# Mutating a nanobody against an XRE family transcriptional regulator

Target sequence, possibly one domain of the regulator: MKTAIDERILSLPRYLKKNGKIKRIQEFYDEVGISKQRFNKIKKQDISDINAHFTVEQIHKIGKAYDIDFNWIFGRADAEIKTKSKQ

Starting nanobody: QVQLQESGGGSVQAGGSLTLSCAASGYGYIPVVMGWFRQAPGKENEGVAAIFTLIGKTTYADSVKGRFTISRDNAKDTVYLRMNSLKPEDTAIYYCASLSSDTETGRFGVYWGQGTQVTVSS

Predicted structure:
């Protein structure tokens, strides 16, 4: 029951860490306002809990905290996660 | 399902201005991020501008920064792209897109309009 958007958001903490935008995955959880337990519930919804999704508020917190490439958020599978600070 | 309808496209001389509109319709959805994409002849689809609807944060492609402005009508599910100082390289089909949440299930979906042509002549 995971959507393509769920999959992209679930991959985001590791991608942010790999690209030096966060140092620890816990920073993502804190910034977005989601517990590790809830995040894992969303990750495992196809196996155990079929109605766990990110909230509208959490998506807005992601957008506020990180300069996400909007090509990626809208489903461009090959798009990079980019930051505004490139200027 | 969310349905998106673009309007406001057309032909203009370089240096001119156009404003595109995207009207969203549908039942049981909350728009979270809305944006504009474009596809020029021989090029890949590229993002132009986006707005996070509740927080009002906007973002722009570098190629349009300072020339284009995205905005949203709070009273309607309508998003605008005001395009100033248009250049021939802005010629493209412009598509509206919406990332929306289903109010019953909480699932997110991405929805696309049919596109509107913008032609900028030198």
């Amino acid at each position: 029951m995971k959507t393509a958007i769920d999959e992209r958001i679930l991959s985001l903490p590791r991608y942010l860490k790999k690209n030096g935008k966060i140092k620890r995955i816990q920073e993502f959880y804190d910034e977005v306002g989601i517990s590790k337990q809830r995040f894992n519930k969303i990750k495992k919804q196809d196996i155990s809990d079929i109605n766990a999704h990110f909230t509208v508020e959490q998506i807005h917190k992601i957008g506020k905290a990180y300069d996400i490439d909007f090509n990626w958020i809208f489903g461009r599978a090959d798009a990079e996660i980019k930051t505004k600070s490139k200027q | 399902q969310v349905q998106l309808q673009e309007s406001g496209g057309g032909s203009v001389q370089a240096g001119g201005s156009l404003t595109l509109s995207c009207a969203a319709s549908g039942y049981g959805y909350i728009p979270v991020v809305m944006g504009w994409f474009r596809q020029a002849p021989g090029k890949e689809n590229e993002g132009v501008a986006a707005i996070f609807t509740l927080i009002g944060k906007t973002t722009y492609a570098d190629s349009v920064k300072g020339r284009f402005t995205i905005s949203r009508d709070n009273a309607k599910d309508t998003v605008y792209l005001r395009m100033n100082s248009l250049k021939p390289e802005d010629t493209a089909i412009y598509y509206c897109a919406s990332l929306s949440s289903d109010t019953e299930t909480g699932r997110f979906g991405v929805y696309w309009g049919q596109g509107t042509q913008v032609t900028v002549s030198s």

The site is largely helical. The nanobody's binding loops (CDR1, CDR2 and CDR3) and framework meet a hydrophobic target surface that includes Ile5, Val56, Ile59, Phe70 and Phe74. CDR2 also reaches the target's more polar His60, Lys64 and Asp67.

All structures and outcomes here are model predictions, untested by experiment. Numbering is sequential along each chain, and residues are the nanobody's unless assigned to the target. Each mutant is made from, and compared with, the incumbent: the best design so far.

## p.Lys57Tyr

Does p.Lys57Tyr reduce binding to the target?

Prediction: No, binding holds. In CDR2, Lys57 forms a salt bridge with target Asp67 and a hydrogen bond to the backbone of target Gly63. Tyrosine trades these for contact with target Lys64, which may compensate. Lys57 stays.

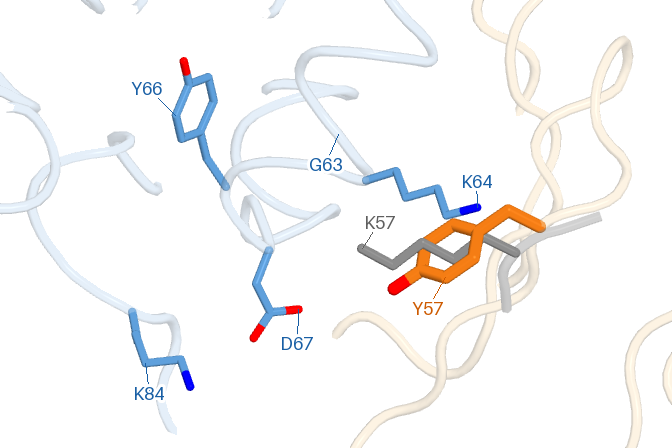
p.Lys57Tyr near target Gly63, Lys64 and Asp67, with the old side chain gray, the new one orange and target residues blue. Here and below, any dashes link polar atoms that lie close in one sampled model; the text counts only contacts that most of the models share.

## p.Leu54Phe

Does binding get worse or better with p.Leu54Phe?

Prediction: Most likely neither. Leu54 in CDR2 rests against target His60. The larger phenylalanine also reaches target Val56, but the extra hydrophobic contact brings no clear benefit, so leucine stays.

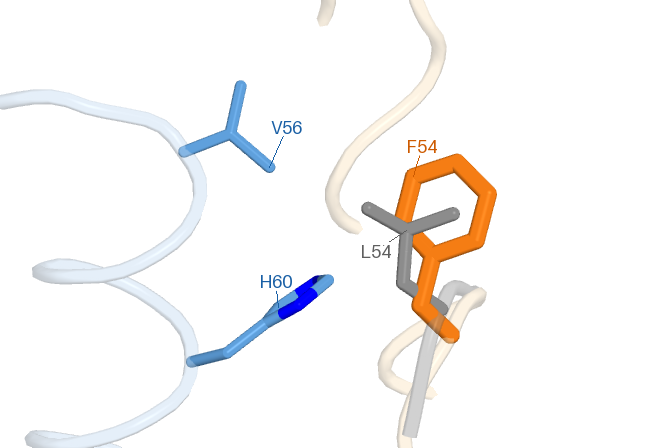
p.Leu54Phe with target Val56 and His60.

## p.Arg107Pro

Does p.Arg107Pro help, hurt or make no difference?

Prediction: It helps, and joins the incumbent. Arg107 in CDR3 touches target Met1, Thr3 and His53. Proline keeps only the histidine contact, while Glu104 gains a backbone-to-backbone hydrogen bond with target Val56. Proline's restricted backbone may favor a loop shape that suits the site.

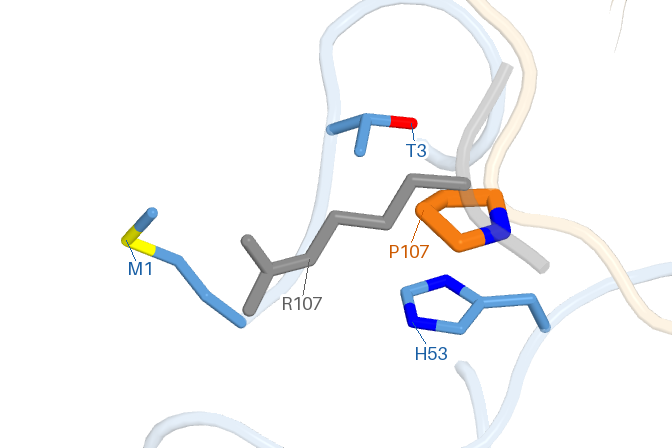
p.Arg107Pro with target Met1, Thr3 and His53.

## p.Leu99Thr

Does p.Leu99Thr reduce binding?

Prediction: Yes, it does. Leu99 in CDR3 contacts target Ile5, and threonine touches both target Ile5 and Phe74, so contacts alone do not explain the loss. A shorter, more polar side chain may suit this oily patch poorly. Leucine stays.

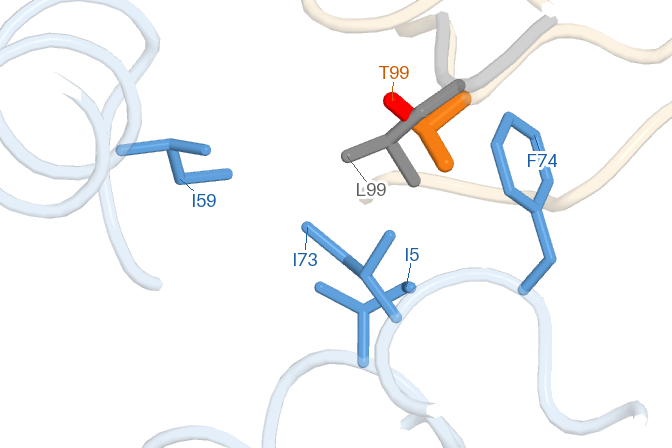
p.Leu99Thr with target Ile5, Ile59, Ile73 and Phe74.

## p.Leu54Tyr

Is binding worse or better with p.Leu54Tyr?

Prediction: Probably neither. Tyrosine lies against target His60 as leucine does, and its ring and hydroxyl find no new partner. The incumbent stands.

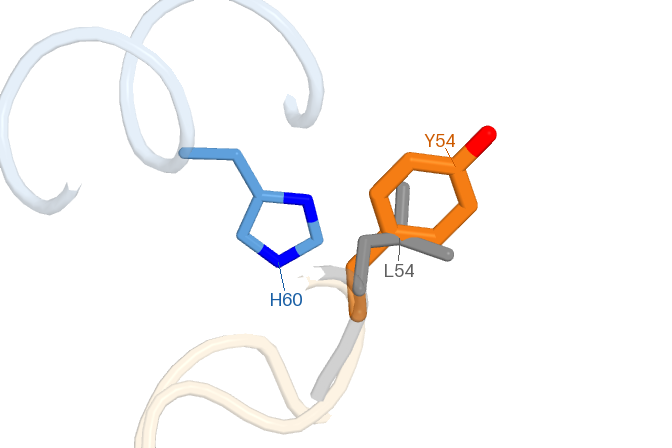
p.Leu54Tyr with target His60.

## p.Val33Leu

How does p.Val33Leu rate: helpful, harmful or neutral?

Prediction: Helpful, and it is carried forward. Both side chains at this CDR1 position meet target Phe74, and Phe52 loses contact with target Ile73. No new partner explains the gain, though the longer leucine may fit more snugly against the target's aromatic ring.

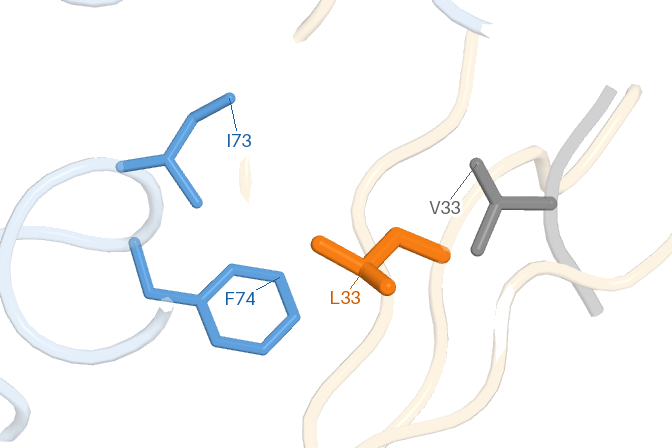
p.Val33Leu with target Ile73 and Phe74.

## p.Phe52Trp

Does p.Phe52Trp reduce binding?

Prediction: No, it increases it. Phe52 in CDR2 lies over target Gly63, where the lack of a side chain leaves room for a ring. Tryptophan keeps that contact and reaches target Ile68, probably covering the surface more fully. This mutant becomes the incumbent.

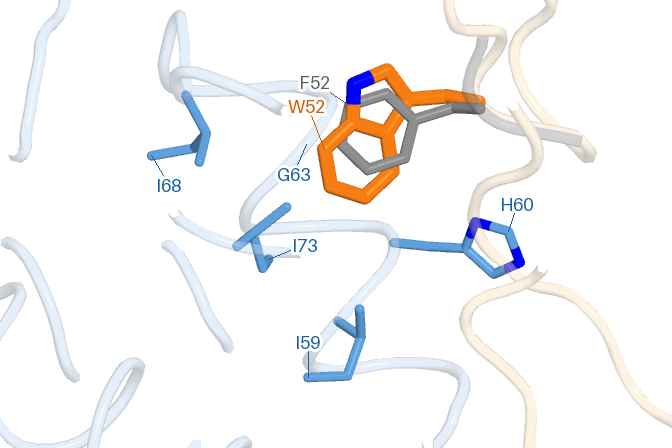
p.Phe52Trp with target His60, Gly63 and Ile68.

## p.Gly35Asp

Does binding get worse or better with p.Gly35Asp?

Prediction: Far worse, most likely. Gly35 in CDR1 only grazes target Phe74, and with aspartate the nanobody cannot be placed reliably on the target. Added bulk and charge beside a hydrophobic ring are plausible causes. Glycine stays.

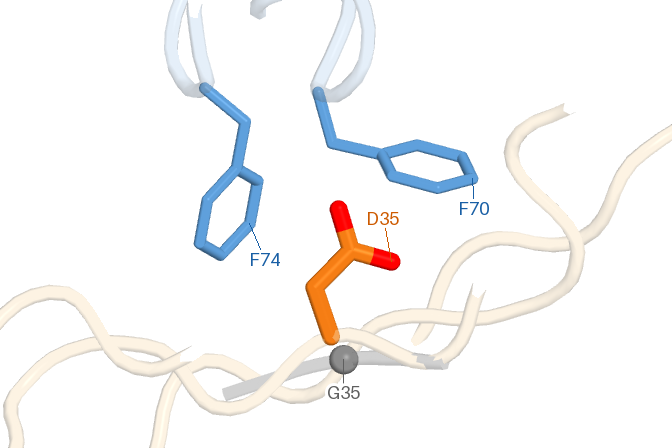
p.Gly35Asp overlaid on the incumbent's pose, with target Phe70 and Phe74.

## p.Leu54Pro

Is p.Leu54Pro helpful, harmful or neutral?

Prediction: Neutral. Proline preserves the contact with target His60, and neighboring Thr53 gains a backbone hydrogen bond to that histidine. CDR2 seems to tolerate the constraint without profiting, and the mutation is not kept.

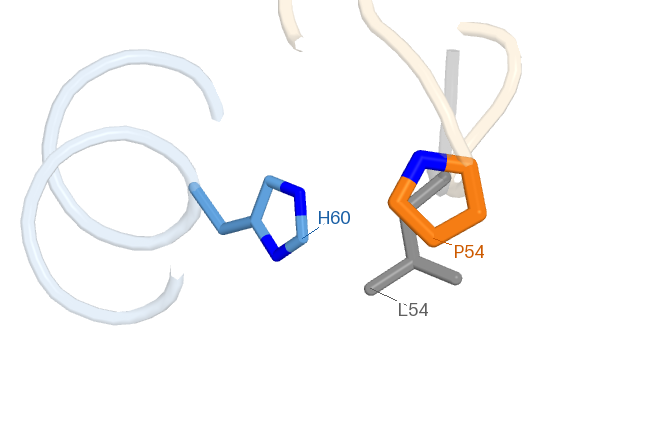
p.Leu54Pro with target His60.

## p.Phe108Arg

Does p.Phe108Arg weaken binding?

Prediction: Yes, greatly. Phe108 in CDR3 nestles among target Ile5, Thr55, Val56 and Ile59. Arginine meets target His53 instead, the nanobody shifts, and the hydrogen bond from Glu104 to target Val56 disappears. This largely nonpolar patch probably accommodates a charge poorly. Phenylalanine stays.

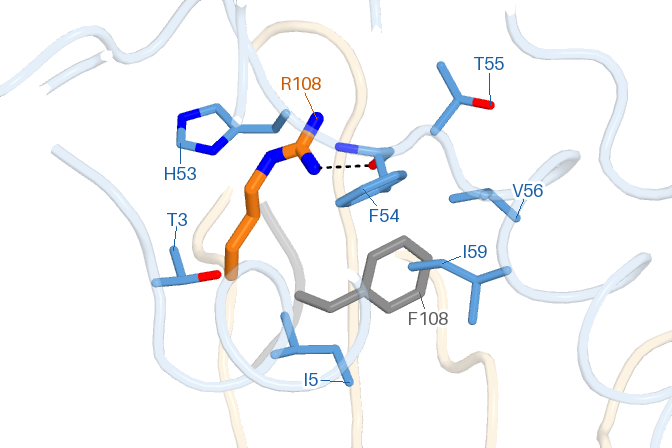
p.Phe108Arg with target Ile5, His53, Val56 and Ile59.

## p.Val110Met

Is binding worse or better with p.Val110Met?

Prediction: Worse, most likely. Val110 in CDR3 touches target Phe74. Methionine adds target Ile5, and Trp112 gains contact with target Phe74, but Leu99 loses target Ile73. The longer chain may disturb its neighbors' fit, though the contacts leave the cause unclear. Valine stays.

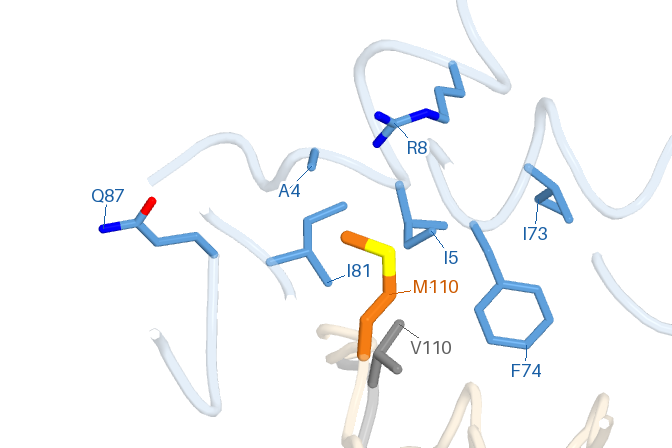
p.Val110Met with target Ile5, Ile73 and Phe74.

## p.Glu104Tyr

How does p.Glu104Tyr rate: helpful, harmful or neutral?

Prediction: Neutral. This CDR3 residue bonds to target Val56 through backbone atoms, which tyrosine supplies equally well. Tyrosine also leans against that valine, to no evident advantage. The incumbent keeps glutamate.

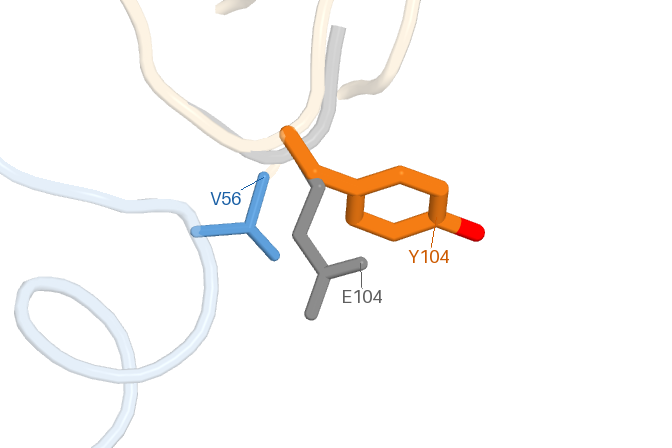
p.Glu104Tyr with target Val56.

## p.Leu99Glu/p.Gly106Gln

Does p.Leu99Glu/p.Gly106Gln reduce binding?

Prediction: Yes, severely. In the incumbent's CDR3, Leu99 sits against target Ile5, Ile73 and Phe74, while Gly106 skims target His53 and Phe54. The mutant has no dependable bound arrangement. Burying glutamate's charge or losing glycine's flexibility could be responsible, but the effects cannot be separated. Neither mutation is kept.

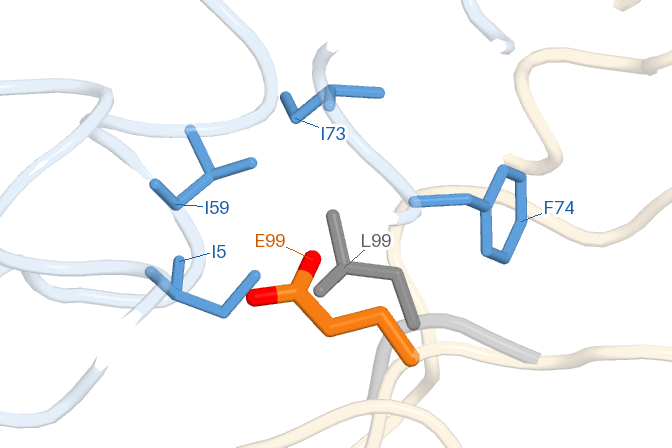
p.Leu99Glu overlaid on the incumbent's pose, with target Ile5, Ile73 and Phe74.

## p.Ala97Met

Does binding get worse or better with p.Ala97Met?

Prediction: Much worse, most likely. Ala97, at the base of CDR3, already reaches target Phe74 with just a methyl group. Methionine leaves the nanobody's placement uncertain, perhaps because a long side chain has no room here. Alanine stays.

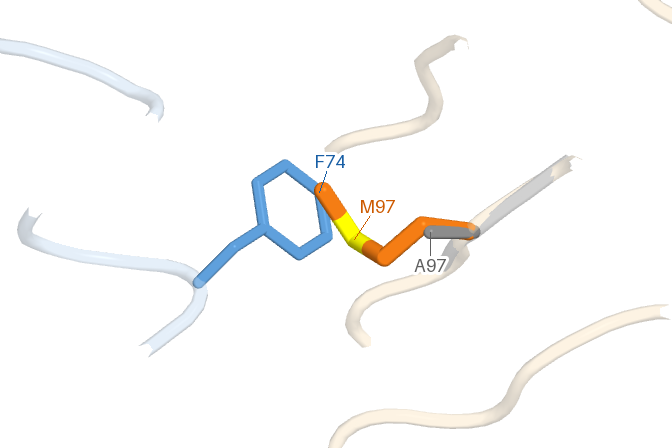
p.Ala97Met overlaid on the incumbent's pose, with target Phe74.

## p.Thr105Gln

Is p.Thr105Gln helpful, harmful or neutral?

Prediction: Neutral. Either polar side chain at this CDR3 position only brushes target His53, Phe54 and Thr55, so little seems to be at stake. The incumbent is unchanged.

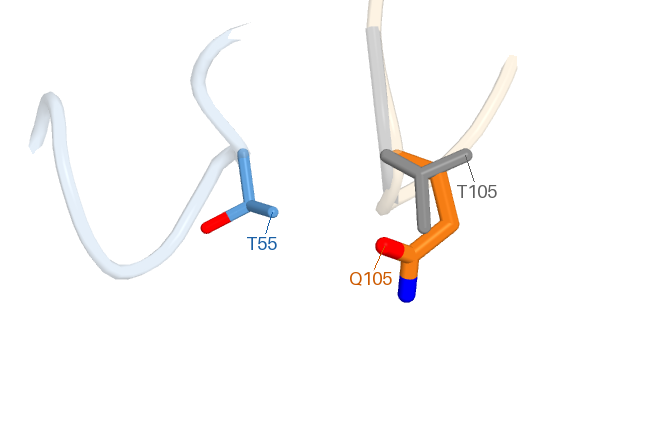
p.Thr105Gln with target Thr55.

## p.Phe108Asn

Does p.Phe108Asn reduce binding?

Prediction: Yes, sharply. Asparagine retains target Ile59 and hydrogen-bonds to the backbone of target Phe54, but gives up target Ile5, Thr55 and Val56. The polar bond apparently cannot replace the ring's broad hydrophobic contact. Phe108 remains.

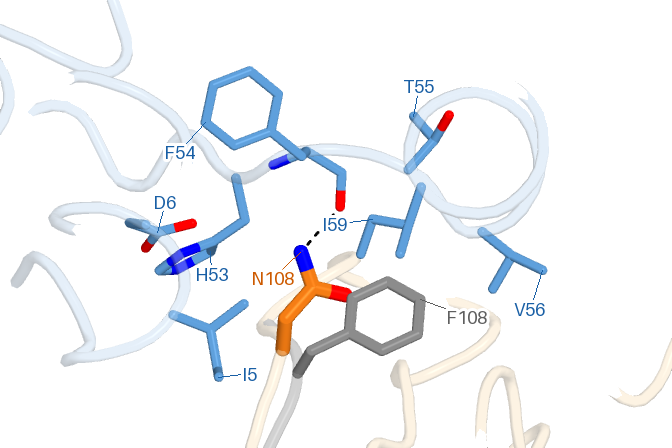
p.Phe108Asn with target Ile5, Phe54, Val56 and Ile59.

## p.Leu54Lys/p.Thr59Lys

Is binding worse or better with p.Leu54Lys/p.Thr59Lys?

Prediction: Better, most likely, and both CDR2 mutations are kept. Lys54 retains contact with target His60 and adds a salt bridge to target Glu57. Lys59 retains target Phe70 and pairs with target Asp67, which loses its bridge to Lys57. Lysine may suit both positions because its hydrocarbon stem preserves packing while its charged tip reaches an acid. Neither mutation can be credited alone.

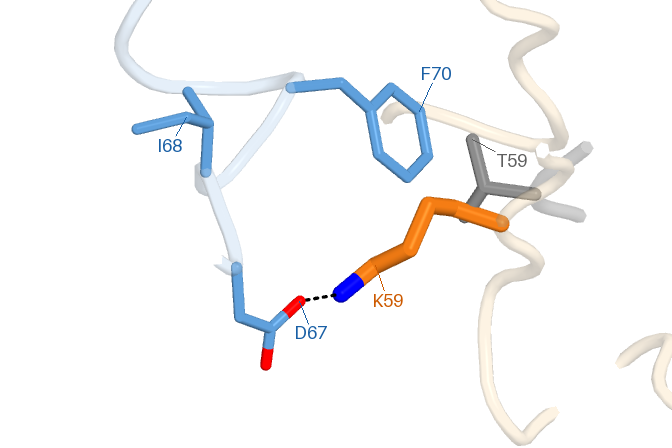
p.Thr59Lys with target Asp67, Ile68 and Phe70.

## The resulting design

The best design carries p.Val33Leu/p.Phe52Trp/p.Leu54Lys/p.Thr59Lys/p.Arg107Pro. It is predicted to be far better than the starting nanobody, with a confidently modeled interface.

Its sequence: QVQLQESGGGSVQAGGSLTLSCAASGYGYIPVLMGWFRQAPGKENEGVAAIWTKIGKTKYADSVKGRFTISRDNAKDTVYLRMNSLKPEDTAIYYCASLSSDTETGPFGVYWGQGTQVTVSS

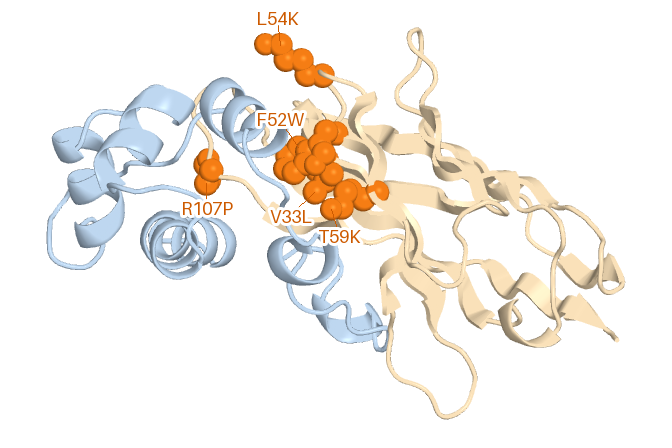
The whole complex, with the target pale blue, the nanobody pale orange and the mutated side chains as orange spheres.

## What this target wants from a binder

The predictions favor a closely fitted hydrophobic core: aromatic Phe108 against target Ile5, Val56 and Ile59, and Leu99 against target Ile5 and Ile73. Around target Phe74, size appears to matter position by position, with Leu33, Val110 and the small Gly35 and Ala97 preferred.

In CDR2, they favor the broad ring of Trp52 over target Gly63 and Ile68, and Lys54 and Lys59 together, facing target Glu57 and Asp67. In CDR3, they favor Pro107, possibly for loop shape. Positions 104 and 105 tolerate the substitutions tried, and aromatic residues or proline at 54 offer no gain over leucine.

The predictions argue against polar or charged side chains at 99 and 108, aspartate at 35, and methionine at 97 or 110, even where the replacement makes a new contact.